# Fitting a minibinder to a Devosia hemerythrin domain

How does a small protein grip a surface that is both oily and charged? This site on a hemerythrin domain-containing protein from Devosia mixes helical leucines and isoleucine with arginines and glutamate. A binder has to cover the nonpolar side chains without crowding them or stranding a charge away from water.

Target sequence: MPRPDPATVHQVALDHQALLLLCDLLESVADRLPHDLDRAECLILGRALAPMLHRIRQHEEQVLFPALLGWGAVLPDIVETIDRLRLEHQVDGCYAEDVEDMLRSYGESRPNLAPDAAGFMLRGFFESLRRHVAFERQLLVPLFELTAEGRRGERS

Starting binder, 81 residues: MDKFFKKLENKVDFGPDKLDPSSRSKLKEFRPLMPKLREIRKRADSEEDEEEEVELAVEILELAFDLTVAFEKARRQRRRR

Computed backbone of the complex, before any changes:
């Protein structure tokens, strides 16, 4: 079975950088609640969040995960790992909808949650995304370094 | 958010032409938008101006994420060579 296309895994790594940037922007919003909120930023992030998250996760589920499963005999836990990652994508997707609704409500000056609850929602969400990215990075980097360059003990 | 846009705008001004064709197209689309956003912000004192600002900033943010990924991809490719 052929290994996953290195370009596919590279694209996933780049998408992870975009997700971490999104998390930094959401954290900035959470840090400014309740006293220094930027309504326009809330509207902007509330509109941009789901399309970006959807595109990245769709690539993983439609391209990366099937490629990993096709290669599967090298990774003994890969089926359970992919099942877990699919579930995390579902949970984070539902969470993102709530985050979008909350950001829109604050941007429209009709908050649907008290500031403390909104802050907890934001932090739960971006920390969940950060953990998801960290797990995927740890899973994928040694795999491709092992198959592409031969050895661990990364030289650079 | 504004710091992110500023950093990307600076890269666009000094960035090389080593981007793939799709990313170069996005770069061309991005370049005029930052001056346009600044013009809207200078005059913005109405609800119509606020909506125009938000719509433009969403477009800029979506392009900015794509371009950030494209610049990082180009940088990693240079390291491999």

All structures here, and all gains, losses and neutral results, come from computation rather than measurement. Every mutation is in the binder, and each mutant is built on and compared with the template, the best design so far.

## 1. F65Y

Problem: F65, in the binder's third helix, packs against target L21, L22, L25 and M52. How does F65Y compare with the template in predicted affinity?

Solution: It falls short, and no reliable pose emerges. Tyrosine's hydroxyl is probably costly to bury among these nonpolar residues.

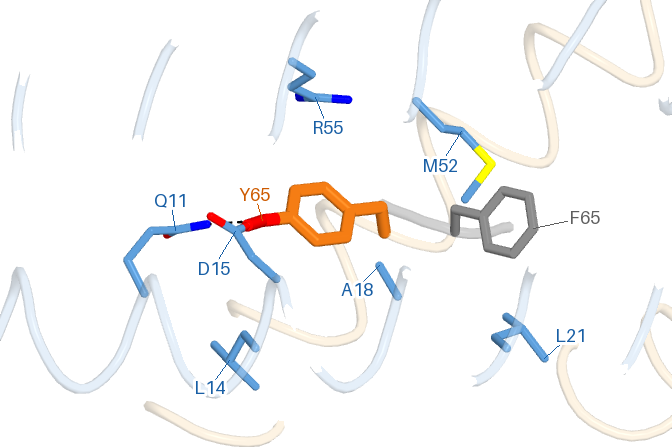
F65Y near target L14, A18, L21 and M52, with the old side chain gray, the new one orange and target residues blue. These views use one predicted model apiece and draw its polar contacts as dashes; the text counts only contacts that most of the models share.

## 2. K73S

Problem: K73, further along helix 3, rests against target H10. How does K73S change predicted binding?

Solution: It leaves binding about as is. Serine makes no lasting target contact, suggesting that the lysine contributes little. The template stays.

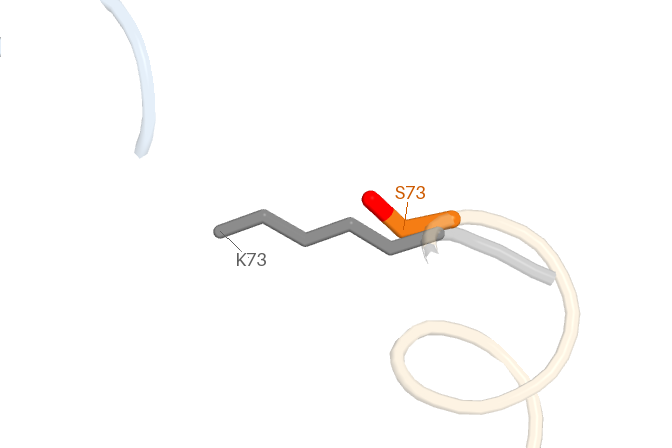
K73S, with the old binder overlaid on the new pose and no target residue close enough to draw.

## 3. E51D+E55R

Problem: In helix 3, E51 forms a salt bridge with target R47, which E55 only grazes. Does E51D+E55R increase, decrease or preserve predicted binding?

Solution: It decreases binding and leaves the pose uncertain. The shorter aspartate may miss R47, or the new arginine may repel it; the pair cannot tell us which.

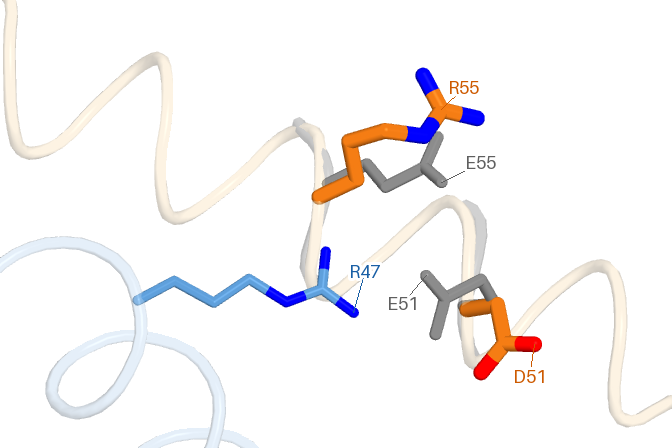
E51D+E55R beside target R47, with the mutant overlaid on the template's pose.

## 4. V58L

Problem: V58, midway along helix 3, packs against target I44. Is V58L predicted to gain affinity?

Solution: No, it loses affinity, and the model cannot place it with confidence. Leucine is also nonpolar, so its greater length or different branching is the likely trouble.

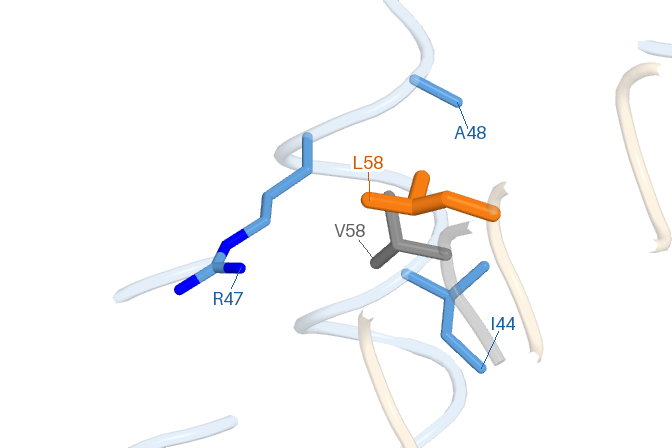
V58L with target I44, R47 and A48.

## 5. M1I+F65Y

Problem: M1, in the binder's opening loop, lies against target E41, I44 and L45, while F65 meets target L21, L22, L25 and M52. How does M1I+F65Y compare in modelled affinity?

Solution: It trails the template and has no dependable pose. F65Y already loses alone, so the effect of M1I remains unknown.

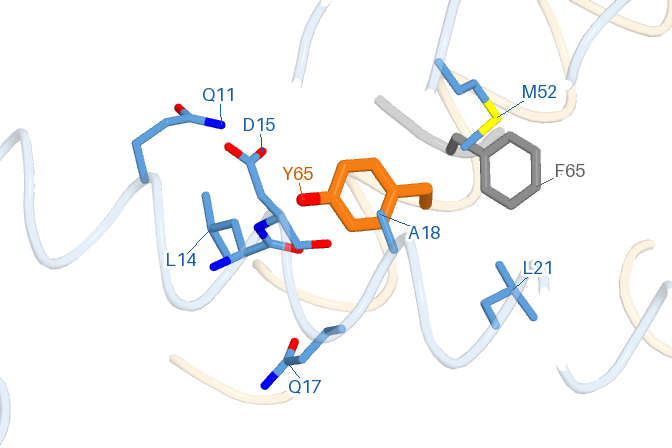
The F65Y mutation of this pair, near target A18, L21 and M52.

## 6. L61Q

Problem: L61, in helix 3, lightly brushes target L25, I44, L45 and A48. What does L61Q do to predicted binding?

Solution: It erodes binding, and the pose becomes unreliable. Even with light contacts, these surroundings are nonpolar and probably offer an amide few hydrogen-bond partners.

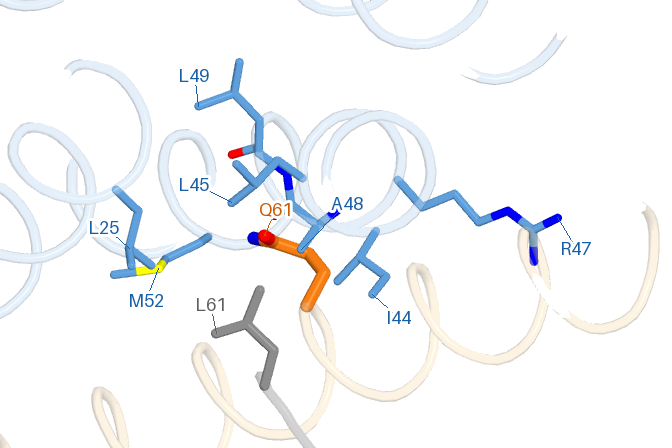
L61Q overlaid on the template's pose, among target L25, I44, L45 and A48.

## 7. D66Q

Problem: D66, in helix 3, has no persistent target contact. Is computed binding increased, decreased or unchanged by D66Q?

Solution: Essentially unchanged. Glutamine finds no stable partner either. Binder E62 gains a salt bridge with target R55, but without a clear net benefit, so D66 stays.

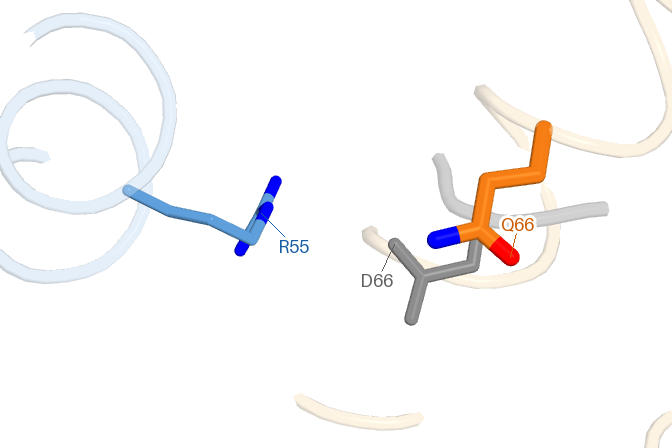
D66Q near target R55.

## 8. E51K+F65W

Problem: E51 pairs with target R47, and F65 sits against the target's leucines and M52. Does E51K+F65W improve predicted affinity?

Solution: No, it reduces affinity and yields no trustworthy pose. Lysine puts a positive charge near an arginine, and tryptophan may be too bulky. Either could be responsible.

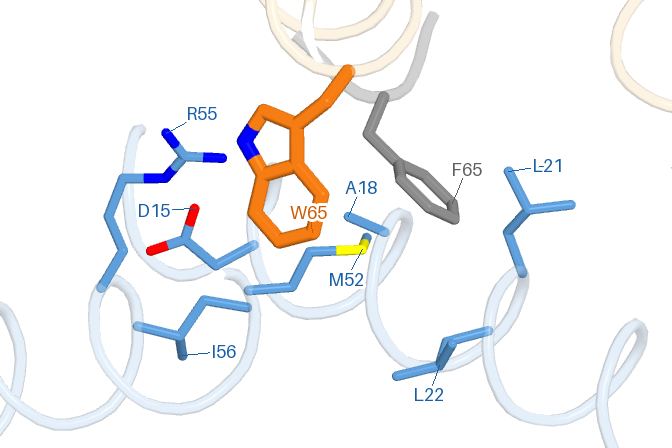
The F65W mutation among target A18, L21, L22 and M52.

## 9. V69A

Problem: V69, one turn beyond F65, packs against target L14. How does V69A measure up in predicted affinity?

Solution: It outperforms the template and replaces it. Alanine keeps the L14 contact and adds target Q17. A smaller side chain plausibly lets the helix settle closer.

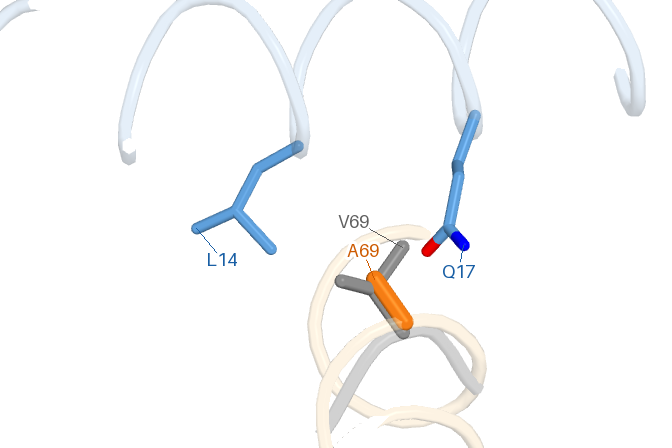
V69A with target L14 and Q17, the old binder overlaid on the new pose.

## 10. V58D

Problem: In the new template, V58 touches target I44, R47 and A48. How does V58D alter modelled binding?

Solution: It erodes binding severely, leaving no credible pose. Although R47 is near, burying a carboxylate against I44 and A48 probably costs more than any attraction returns. With V58L, this suggests that both shape and nonpolar character matter.

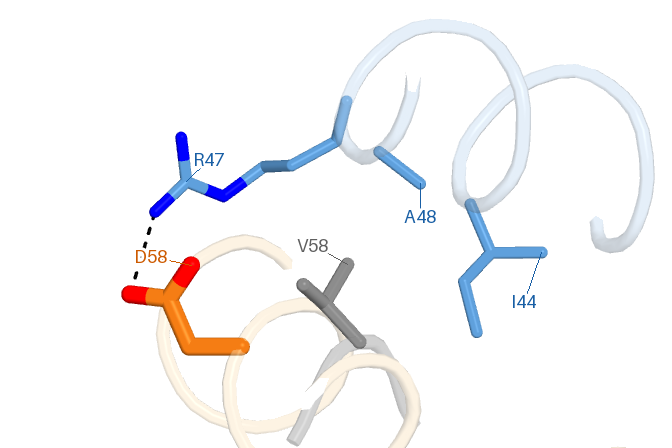
V58D with target I44, R47 and A48.

## 11. L61Q+A69I

Problem: L61 skims target L25, I44, L45 and A48, while A69 meets target L14 and Q17. Does predicted binding rise, fall or hold with L61Q+A69I?

Solution: It falls sharply, and the pose is unresolved. L61Q is already unfavorable alone. Isoleucine may add crowding where alanine helps, but its share is not isolated.

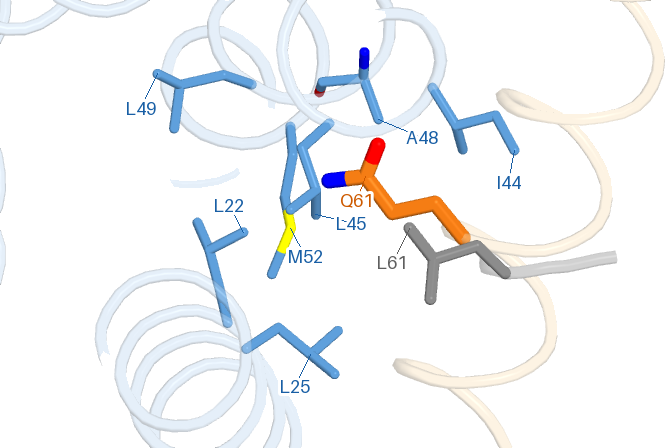
The L61Q mutation overlaid on the template's pose, near target L25, I44, L45 and A48.

## 12. E55R+L61S

Problem: E55 grazes target R47, and L61 makes light contact with target L25, I44, L45 and A48. Is E55R+L61S expected to gain affinity?

Solution: No, it loses a great deal, with no convincing pose. Serine may leave a polar gap in the nonpolar patch, and arginine may repel R47. Neither is tested alone.

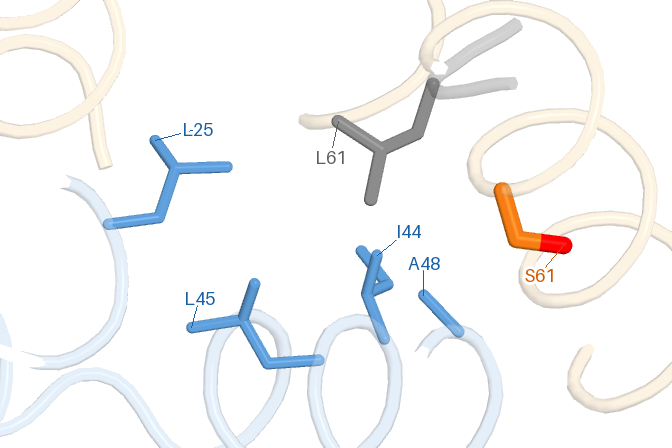
The L61S mutation with target L25, I44, L45 and A48.

## 13. F4V+K73V

Problem: F4, in helix 1, now only brushes target L21, and K73 rests on target H10. How does F4V+K73V compare in predicted affinity?

Solution: It far outperforms the template and takes its place. V4 packs against L21, V73 against target L14, and L61 against target I44. Binder R76 comes near target R137, a like charge, yet the mutant gains overall.

Compact nonpolar side chains seem to seat the binder better. Since K73S is neutral, merely removing lysine is an unlikely explanation, but the credit belongs to the pair.

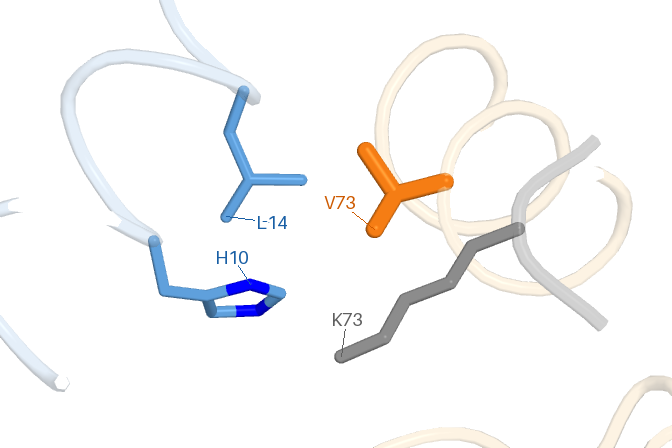
The K73V mutation with target H10 and L14.

## 14. V54M

Problem: V54, in helix 3, packs against target L43, I44 and R47. What does V54M do to computed binding?

Solution: It weakens binding. Methionine keeps all three partners and L61 adds target L45, so the contacts do not explain the loss. A long, flexible side chain may cost more to hold still.

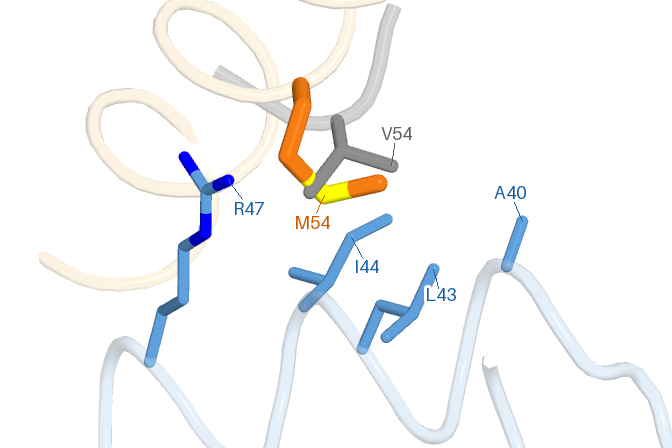
V54M with target A40, L43, I44 and R47.

## 15. M1H

Problem: M1 lies across target E41, I44 and L45. Is predicted binding increased, decreased or unchanged by M1H?

Solution: Greatly decreased, and the binder has no well-defined pose. A rigid, polar ring probably covers I44 and L45 less well than pliable methionine.

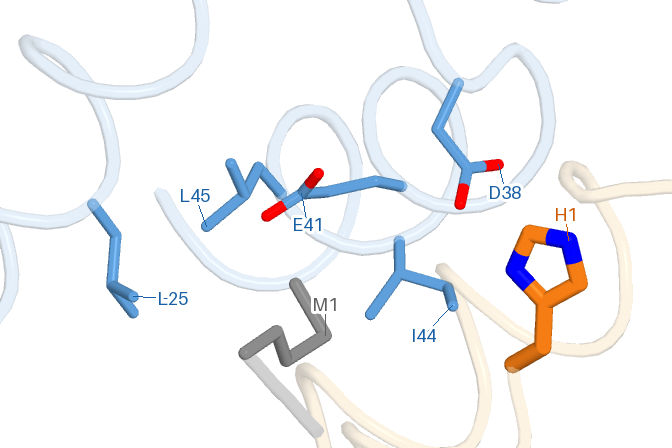
M1H overlaid on the template's pose, near target E41, I44 and L45.

## 16. V54I

Problem: V54 contacts target L43, I44 and R47. Is V54I predicted to gain affinity?

Solution: No, affinity is about the same, and valine stays. Isoleucine keeps those contacts and adds target A40, while A69 reaches target A18. Unlike methionine, it shares valine's branching next to the backbone, which may be why it is tolerated.

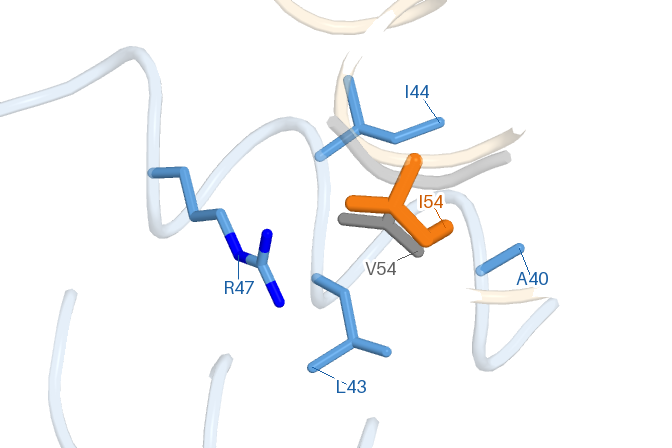
V54I with target A40, L43, I44 and R47.

## 17. K3R+E62I

Problem: K3, in helix 1, has no consistent target contact, and E62, in helix 3, just reaches target A48 and P51. How does K3R+E62I compare in modelled affinity?

Solution: It falls short. R3 still has no regular partner, I62 packs against A48 and P51, and binder D20 packs on and hydrogen-bonds to target H10. However, binder K26 approaches target R55. Losing an acid near those positive charges may outweigh the added contacts, though K3R could contribute.

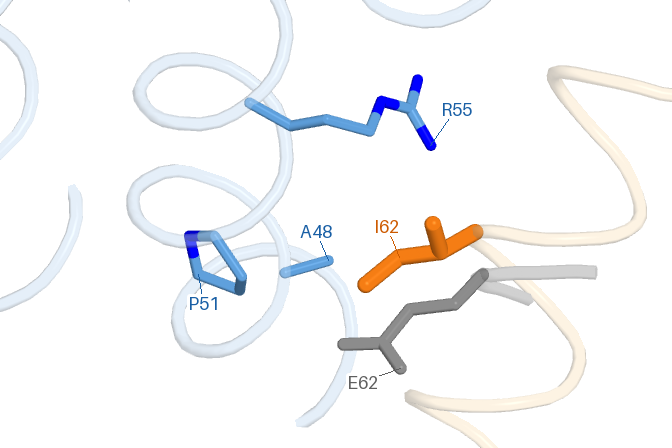
The E62I mutation with target A48, P51 and R55.

## 18. V54I+E62I

Problem: V54 sits against target L43, I44 and R47, and E62 skims target A48 and P51. How does V54I+E62I change predicted binding?

Solution: It erodes binding. I54 keeps valine's partners, I62 packs against A48 and P51, and binder K26 again nears target R55. Because V54I alone is neutral, E62I is the likely cause, perhaps through lost charge balance.

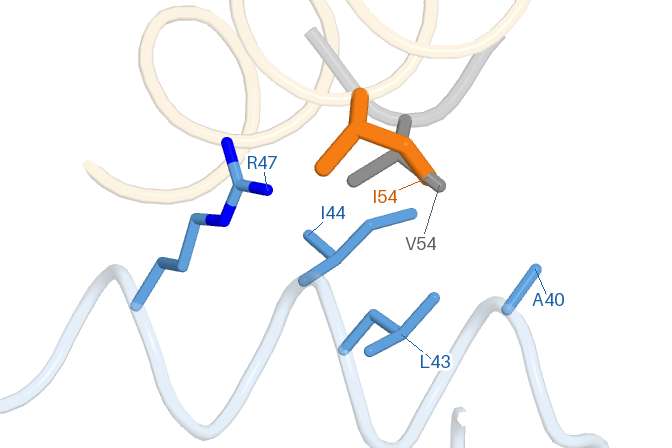
The V54I mutation of this pair, with target A40, L43, I44 and R47.

## What this target asks of a binder

The best design carries F4V+V69A+K73V. It is predicted to bind far better than the starting design, with a confidently modelled interface.

Final sequence: MDKVFKKLENKVDFGPDKLDPSSRSKLKEFRPLMPKLREIRKRADSEEDEEEEVELAVEILELAFDLTAAFEVARRQRRRR

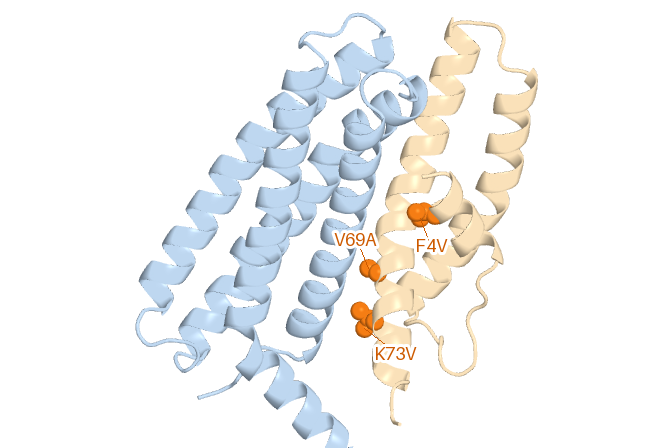
The final complex, with the target pale blue, the binder pale orange and side chains that differ from the start as orange spheres.

The predictions favor a nonpolar stripe along binder helix 3, with side chains matched to the available space. V54, A57, V58 and L61 gather around target I44, which the binder's M1 also covers. Position 54 accepts valine or isoleucine, 58 prefers valine, and 61 prefers leucine to a polar side chain. F65 supplies a plain aromatic ring for target L21, L22, L25 and M52.

Smaller residues suit the target's L14, Q17 and L21: alanine at binder position 69, and valines at 4 and 73, supported as a pair. Binder T68 and E72 add contacts with target L21 and Q17.

At the edge, the predictions favor keeping E62, whose charge may offset target R55. Binder D66 also pairs with R55 in the final model, although glutamine is tolerated there in the starting design.

They disfavor polar groups at binder positions 1, 58, 61 and 65, and leucine at 58 or methionine at 54. Every mutant that adds a positive charge near target R47 also loses, though always alongside another mutation. Extra contacts alone do not ensure better predicted binding.